# A helical minibinder against an Imm11 family protein

The starting design is a 65-residue helical minibinder that lies against an Imm11 family protein from Pseudomonadota, mainly through its third helix.

Target sequence: MEENQGVTSIARNHKHQYNLGFRISRENVPSIWQWKSSRAVPDYYTPNAFPCVSSRFKEVVERFEPDVHQFFPVAVVDKAKEKIDERWLWVVCNRIDGVDREHTNLFFQNQNLWTSSYKEDGEWKRVRDPKVAFNKQQTEGFHFWRDKHLFGEGIYVSDEGAQALQSENLSALRLQHQETV

Starting binder sequence: MKYTLKELKEEILEILKKNPKINAKDYKKELKDVEKSKLSEEEKIYEADKLVVLLYIEIYDDKGQ

In silico complex, binder last:
């Protein structure tokens, strides 16, 4: 399960716009993914910085937010390079300032990034017990998003979106509750 | 899958070269501070990676544009 989550965080050095909720150009998107395992191709898998998702997953996202996100077709090939499946490279295109400033104890670096490490008086320091909370009004009306100011690869999902995804019993999908105030 | 500090430095400098509107002095100073710090190599990579993210936000965000 967790192997599927951490396979490819290196897409950035391929000069694609990092998956911060910005749209990307089709010419910067791979069209082929080689699946070397004997296991079934998962419904949700991140071979690089962008998740590759099944049509079932895509249909849930499109039901909530039609025409908001990008989905680029990716042919899945086996060791012999024969096509065995199809996935969609999903670019989340909502950029939302969702972090609650009163209930979050991180440092806000350069007015752009919440971070648990920072430099003070020439020395690097770390927030001892980092806490992030999302603000209900700031995230209201959005169902799938990247946070505008959080560093990392998180895709955030509304309660309704999460419930819909869970009802599909999709393989390799892991959902984790986040505090909302 | 992991970036080296050298690779991140090269990416930062390339972005700055291609985007002259950005205040390169501030980014170069922060990068040098990271390189000279007592942080572990893994921590230096993390801090340099933050600079890359900040650069992409500045380039592609409608903030201040």
């Amino acid at each position: 399960m967790e192997e599927n989550q951490g396979v490819t965080s290196i897409a950035r050095n391929h000069k694609h716009q990092y998956n911060l909720g910005f749209r990307i150009s089709r010419e910067n998107v791979p069209s082929i993914w080689q699946w070397k395992s004997s296991r079934a191709v998962p419904d949700y898998y991140t071979p690089n910085a962008f998740p590759c998702v099944s049509s079932r997953f895509k249909e849930v996202v499109e039901r909530f937010e039609p025409d908001v996100h990008q989905f680029f077709p990716v042919a899945v090939v086996d060791k012999a390079k024969e096509k065995i499946d199809e996935r969609w490279l999903w670019v989340v295109c909502n950029r939302i300032d969702g972090v609650d400033r009163e209930h979050t104890n991180l440092f806000f670096q350069n007015q752009n990034l919440w971070t648990s490490s920072y430099k003070e008086d020439g020395e690097w320091k770390r927030v001892r017990d980092p806490k992030v909370a999302f603000n209900k009004q700031q995230t209201e009306g959005f169902h799938f998003w990247r946070d505008k100011h959080l560093f990392g690869e998180g895709i955030y999902v509304s309660d309704e979106g999460a419930q819909a995804l869970q009802s599909e019993n999709l393989s390799a999908l892991r959902l984790q509750h986040q505090e909302t105030v | 899958m992991k970036y080296t500090l050298k690779e991140l430095k090269e990416e930062i400098l390339e972005i700055l070269k291609k985007n002259p509107k950005i205040n390169a002095k501030d980014y170069k100073k922060e990068l040098k501070d990271v390189e000279k710090s007592k942080l572990s190599e893994e921590e230096k990579i993390y801090e340099a990676d933050k600079l890359v993210v900040l650069l992409y936000i500045e380039i592609y965000d409608d903030k201040g544009q």

Helix 3 runs from the target's W124 and R126, past S117, F151 and L113, to F22 and R95. Helix 2 forms salt bridges with target K119, and the binder's Y3 rests on target R12. Every structure and binding outcome described here is a computational prediction rather than a measurement. Each variant is compared with the parent sequence, the best design up to that point.

## Along helix 3

E11G+E43M+Y60W leaves predicted binding essentially unchanged. W60 lies against target Q17 and F22 as the tyrosine did, while M43 gives up the salt bridge to target R126 and G11 has no steady contact. That bridge may be dispensable, although the substitutions could offset one another.

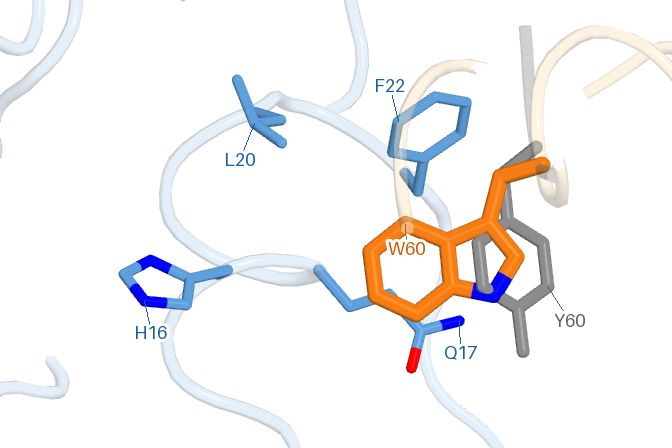
Y60W beside target H16, Q17, L20 and F22, with the old side chain gray, the new one orange and target residues blue. The close-ups each come from a single predicted structure, whose polar contacts are dashed; only those that persist from model to model count as bonds in the text.

With L54M, predicted binding is improved. The leucine in helix 3 packed against target L113; methionine also reaches Q109, N110 and N112, and makes a backbone hydrogen bond to N112. Its longer, unbranched side chain probably follows this surface more closely. Binder E7 and D61 also gain salt bridges, to target R12 and K148 respectively. M54 enters the parent sequence.

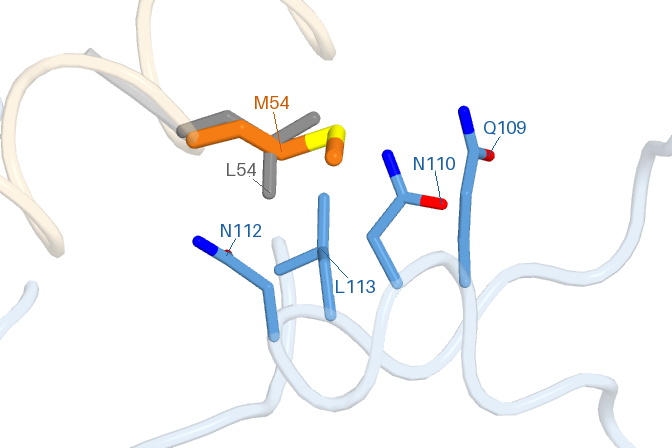
L54M with target Q109, N110, N112 and L113.

D61V is predicted to bind more weakly. Near the end of helix 3, the aspartate paired with target R95 and K148, whereas valine makes no steady contact. Losing a negative charge beside these basic residues is the likely cost.

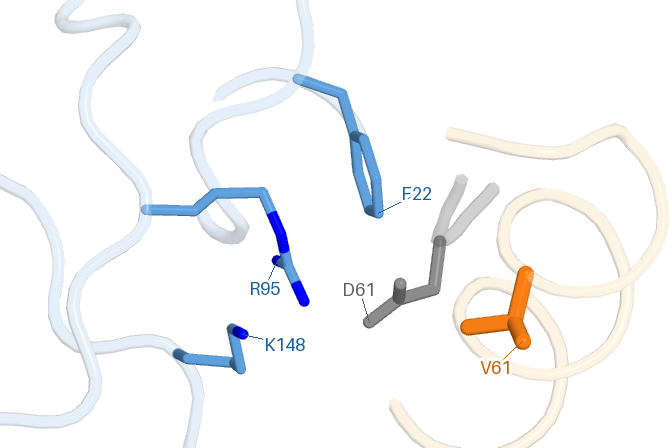
D61V with target F22, R95 and K148.

## Helix 2 and the middle of the interface

M1S+Y3F+D26L+E30Q is predicted to bind more tightly and becomes the parent sequence. In helix 2, L26 packs against target N110, where aspartate had no steady contact. Q30 trades contacts with target K119 and W124 for hydrogen bonds to Q109 and N110, natural partners for an amide. F3 stays on target R12, and S1 makes no lasting contact. The new helix 2 contacts plausibly explain the gain, though neither is tested alone.

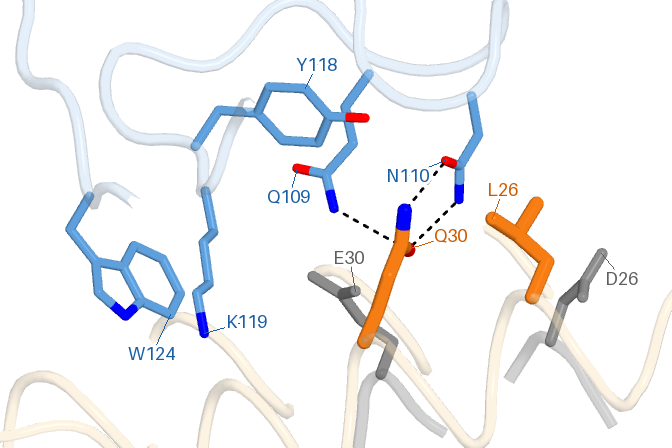
E30Q and D26L with target Q109, N110, K119 and W124.

K50H+V53A+G64N makes little difference to predicted binding. H50 keeps target F151 but loses lysine's hydrogen bonds to S117 and its packing on T115. A53 retains target L20 and F151 while releasing H16 and L113, and N64 only grazes F22. Binder F3 and V52 now reach target H16, perhaps compensating.

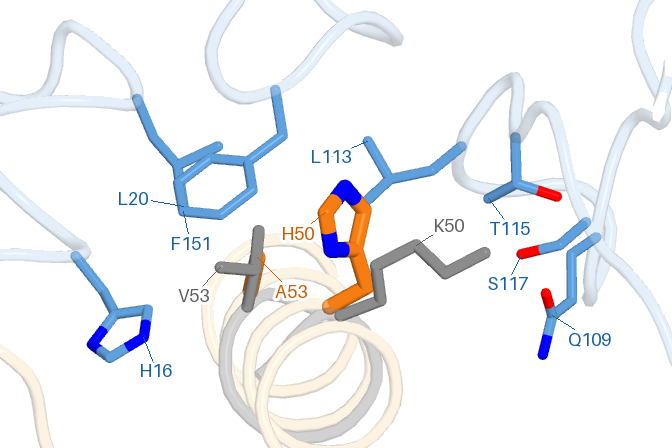
V53A and K50H with target H16, L20, L113, S117 and F151.

Predicted binding is sharply reduced by L26H+D33Y+S37F+Y46I. H26 hardly reaches target N110, and Y33 packs against K119 without aspartate's salt bridge. F37 contacts target K119 and W124, and I46 stays on F151, but binder Q30 loses its hydrogen bonds. The added bulk may shift helix 2 out of place.

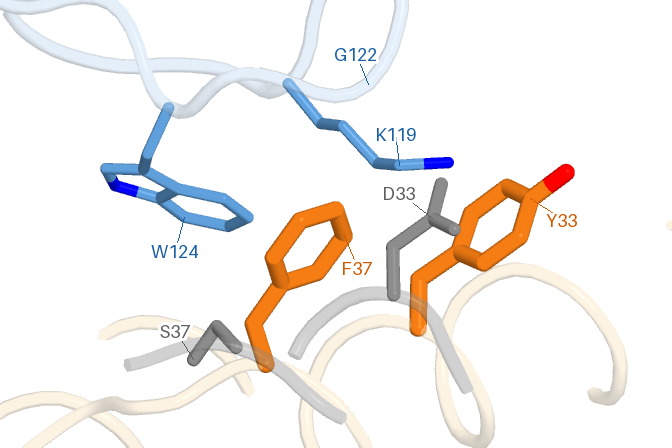
S37F and D33Y with target K119, G122 and W124.

Q30K+Y56M+Y60F reduces predicted binding. K30 no longer hydrogen-bonds to target Q109 and N110, M56 only brushes the H16 on which tyrosine rested, and F60 lacks the hydroxyl to bond with Q17. Any of these losses could contribute.

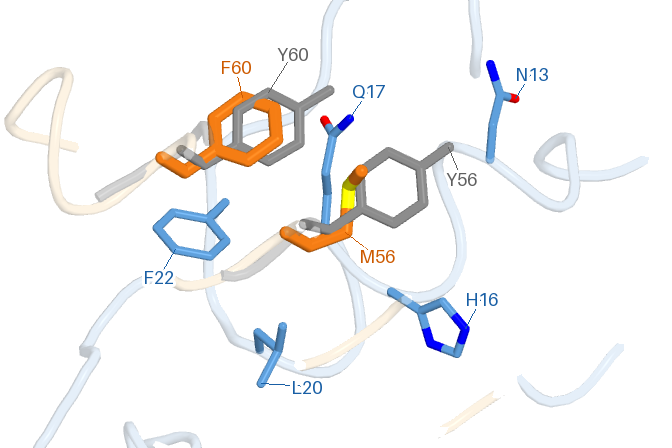
Y60F and Y56M with target H16, Q17, L20 and F22.

## Around target L113 and R12

D49N+L51V+M54Y is predicted to bind much more weakly. N49 loosens the contact with target F151, and V51 loses a marginal one with Q109. Y54 hydrogen-bonds to the backbone of target Q109 but loses N110, and binder L26 and Q30 lose their hold on this patch. A rigid ring may fit poorly where methionine could bend.

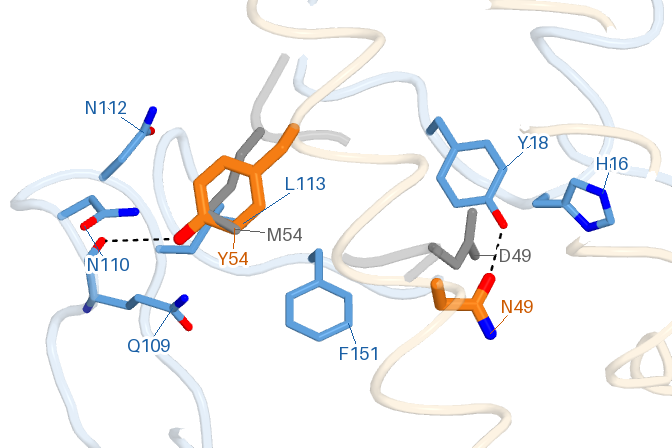
M54Y and D49N with target H16, Q109, N110, N112, L113 and F151.

For E47Q+D49Q+I57L, predicted binding is reduced. Q47 preserves the contacts with target S117 and W124, but Q49 scarcely meets F151, and L57 loses L113 while keeping L20 and N112. The contacts of binder L26 and Q30 vanish too. Either the altered branching at 57 or the removal of negative charge could be responsible.

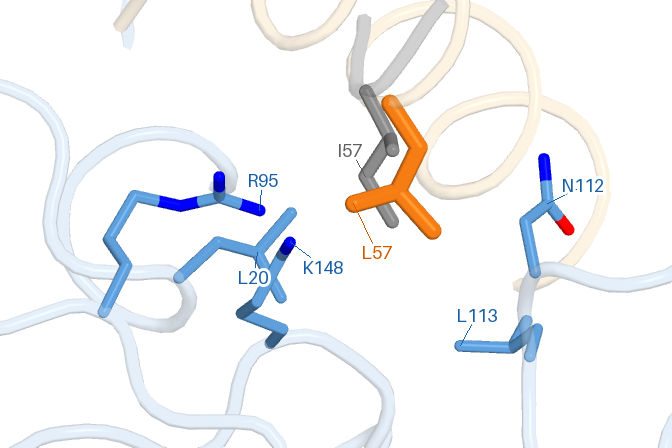
I57L with target L20, N112 and L113.

F3Y+Y56F+I57Y+Y60F brings a large drop in predicted binding. Y57 adds hydrogen bonds to the target backbone at N112 and K148, and F56 adds packing on N13. However, Y3 slips away from target R12, F60 loses Q17, and binder M54 loses its backbone bond to N112. The larger residue at 57 may displace its neighbors.

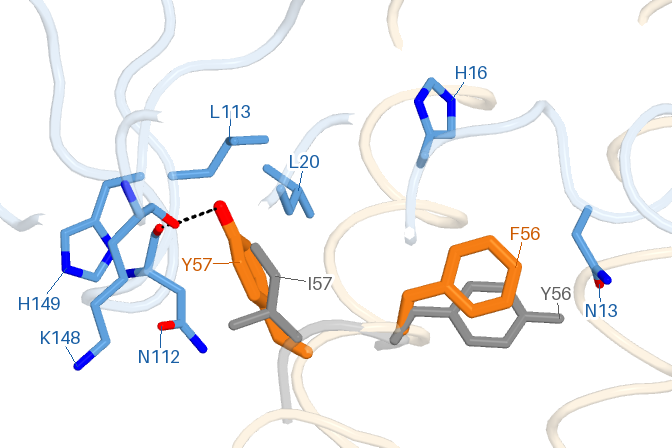
I57Y and Y56F with target N13, H16, L20, N112, L113 and K148.

With M54F alone, predicted binding is greatly reduced. Phenylalanine still covers target Q109, N110 and L113, but both the packing and the backbone bond at N112 disappear. Binder L26 also leaves target N110, and Q30 loses its bond to Q109. Together with the tyrosine variant, this suggests that the site needs a slender, flexible side chain.

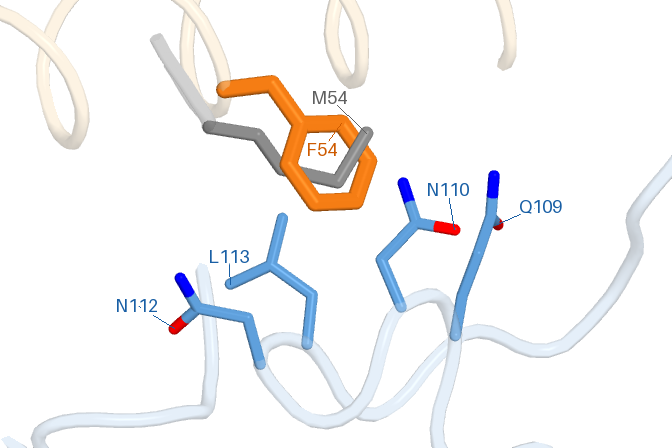
M54F with target Q109, N110, N112 and L113.

F3Y by itself leaves predicted binding about the same. Either ring packs against target R12, so the hydroxyl seems unimportant. This also makes F3Y an unlikely sole cause of the drop seen when it accompanied I57Y.

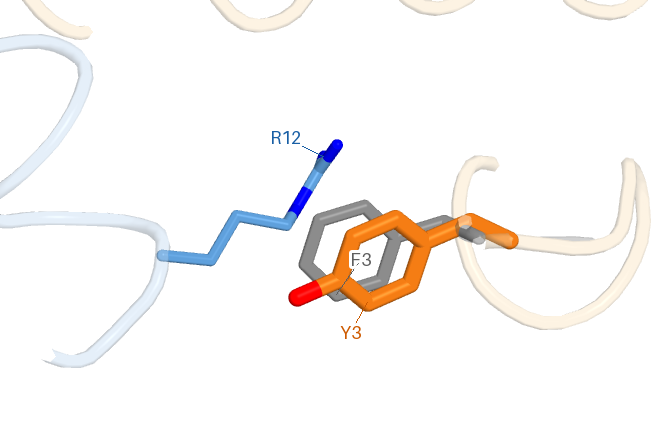
F3Y with target R12.

## From target N110 to W124

L26F+L39M+M54K is predicted to bind far more weakly. No reliable binding pose emerges, so the new contacts are unknown. In the parent sequence, L26 touches target N110, L39 touches W124 and M54 covers L113. Burying a lysine charge at 54 could be costly, but that is conjecture.

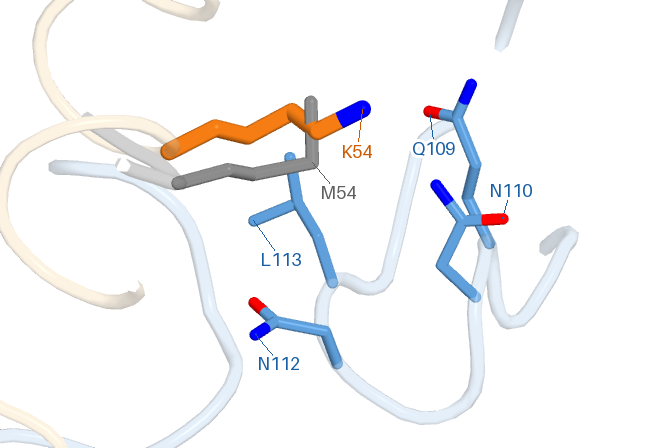
M54K with target Q109, N110, N112 and L113.

L26E+Y27D+E47A+E58A also reduces predicted binding severely, and the model cannot place the binder with confidence. Alanine cannot make E47's side-chain hydrogen bond to target S117, and positions 26 and 27 become acidic where they faced N110. E58 had only grazed target N112. Which change matters most is unresolved.

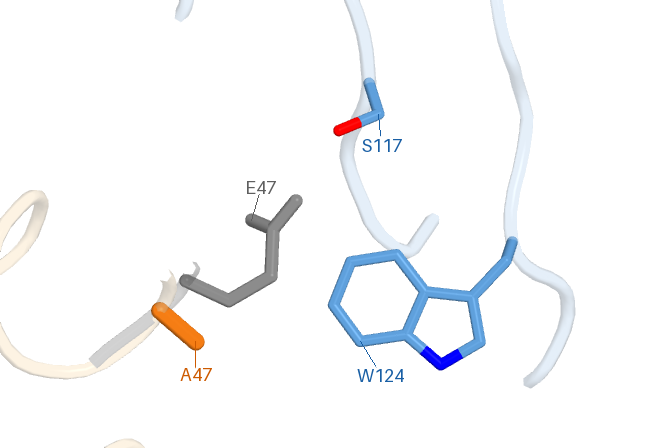
E47A with target S117 and W124.

With F3Q+L26A+Q30L+K50R, predicted binding is much weaker. Q3 adds a hydrogen bond to target R12, but neither A26 nor L30 holds the Q109 and N110 patch. R50 packs against target L113, T115 and F151 without bonding to S117. Since K50H lost those bonds in a variant of similar predicted strength, helix 2 is a reasonable suspect.

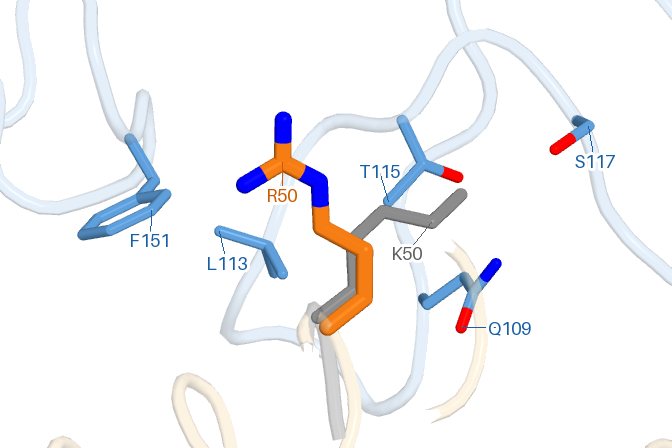
K50R with target L113, T115, S117 and F151.

## Around target H16 and F151

L39Y+E43A+D49E+E58D has no appreciable effect on predicted binding. Y39 stays on target W124, E49 adds H16 to its F151 contact, and D58 hydrogen-bonds to N112. A43 abandons the salt bridge with target R126, again suggesting that it contributes little.

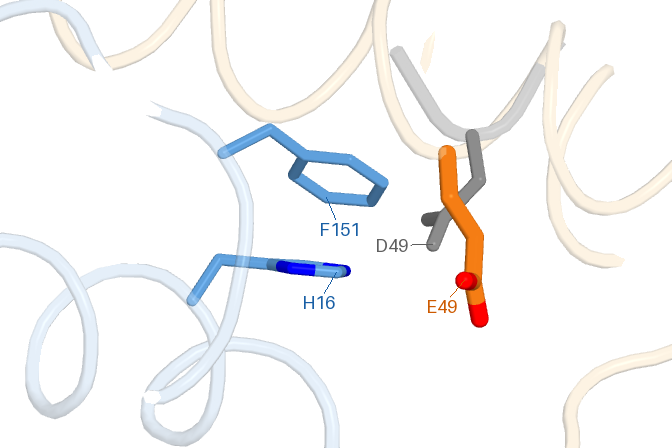
D49E with target H16 and F151.

Predicted binding is improved by E11M+V53A+D62L, which is carried forward. M11 and L62 have no steady target contacts, and A53 keeps only F151. Around them, binder D49 gains a salt bridge to target K15 and V52 reaches H16. Binder Y60 exchanges target Q17 for R95, which loses its bridge to D61. Alanine may let the helix settle differently, but V53A also appeared in a variant with unchanged predicted binding, so the contacts do not fully explain the gain.

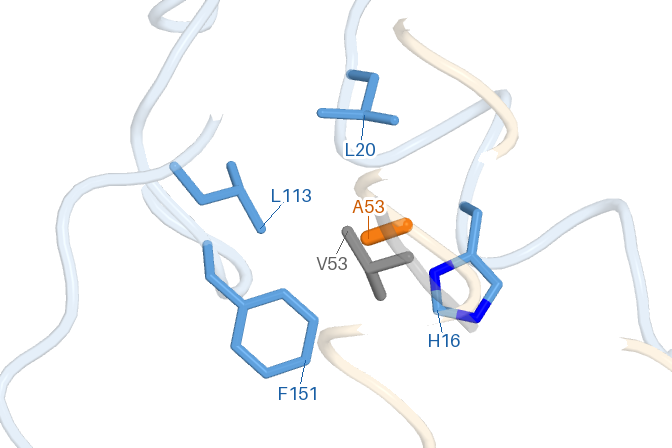
V53A with target H16, L20, L113 and F151.

Y27H+E47S+D49Y+I57L is predicted to bind far more weakly, and yields no trustworthy pose. Y49 removes the charge that paired with target K15, and S47 shortens the side chain that met S117 and W124. Positions 27 and 57 change near target N112, but without a dependable structure the cause remains open.

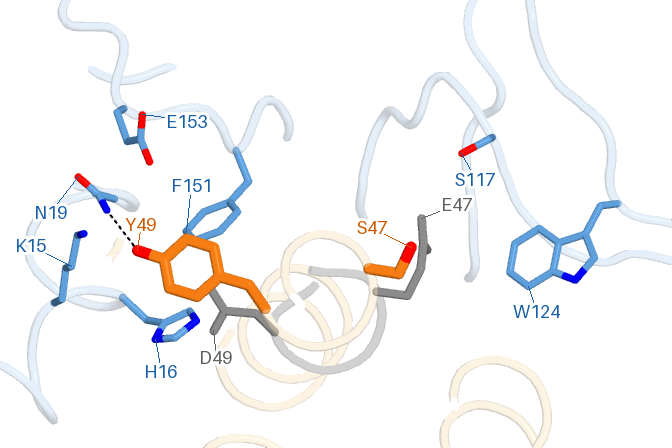
D49Y and E47S with target K15, H16, S117, W124 and F151.

## What this target wants from a binder

The best design carries M1S+Y3F+E11M+D26L+E30Q+V53A+L54M+D62L. It is predicted to bind far more tightly than the starting design, with a confidently modelled interface.

Final binder sequence: SKFTLKELKEMILEILKKNPKINAKLYKKQLKDVEKSKLSEEEKIYEADKLVAMLYIEIYDLKGQ

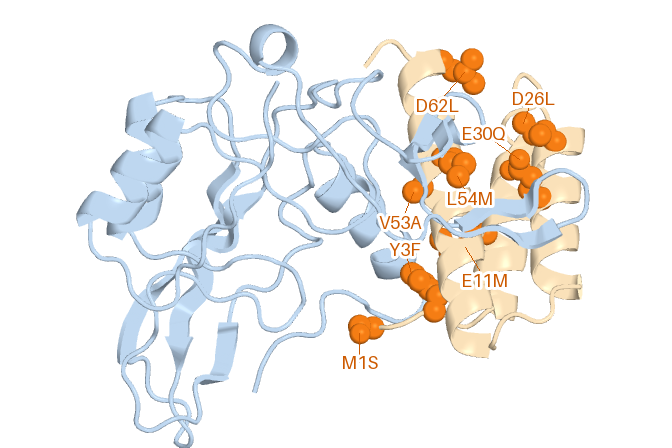
The final complex, with the target pale blue, the binder pale orange and side chains that differ from the start as orange spheres.

The predictions most clearly favor methionine at binder position 54, against target Q109, N110, N112 and L113. Beside it they favor leucine at 26, a hydrogen-bonding glutamine at 30 and isoleucine at 57. Acidic residues appear to suit 47, 49 and 61, facing target S117, K15 and the R95 region respectively, although only 61 is tested alone, and before it lost its R95 bridge.

Aromatic residues at binder positions 3, 46, 56 and 60 cover target R12, F151, H16 and F22 respectively, while V34 and L39 supply hydrophobic packing on W124. Alanine is enough at 53, and 43 seems permissive.

The predictions argue against an aromatic ring at 54 and valine at 61 and, less certainly, against lysine at 54 or tyrosine at 57. Disturbing helix 2's hold on target Q109 and N110 is a recurring feature of variants predicted to bind more weakly, even when they gain hydrogen bonds elsewhere.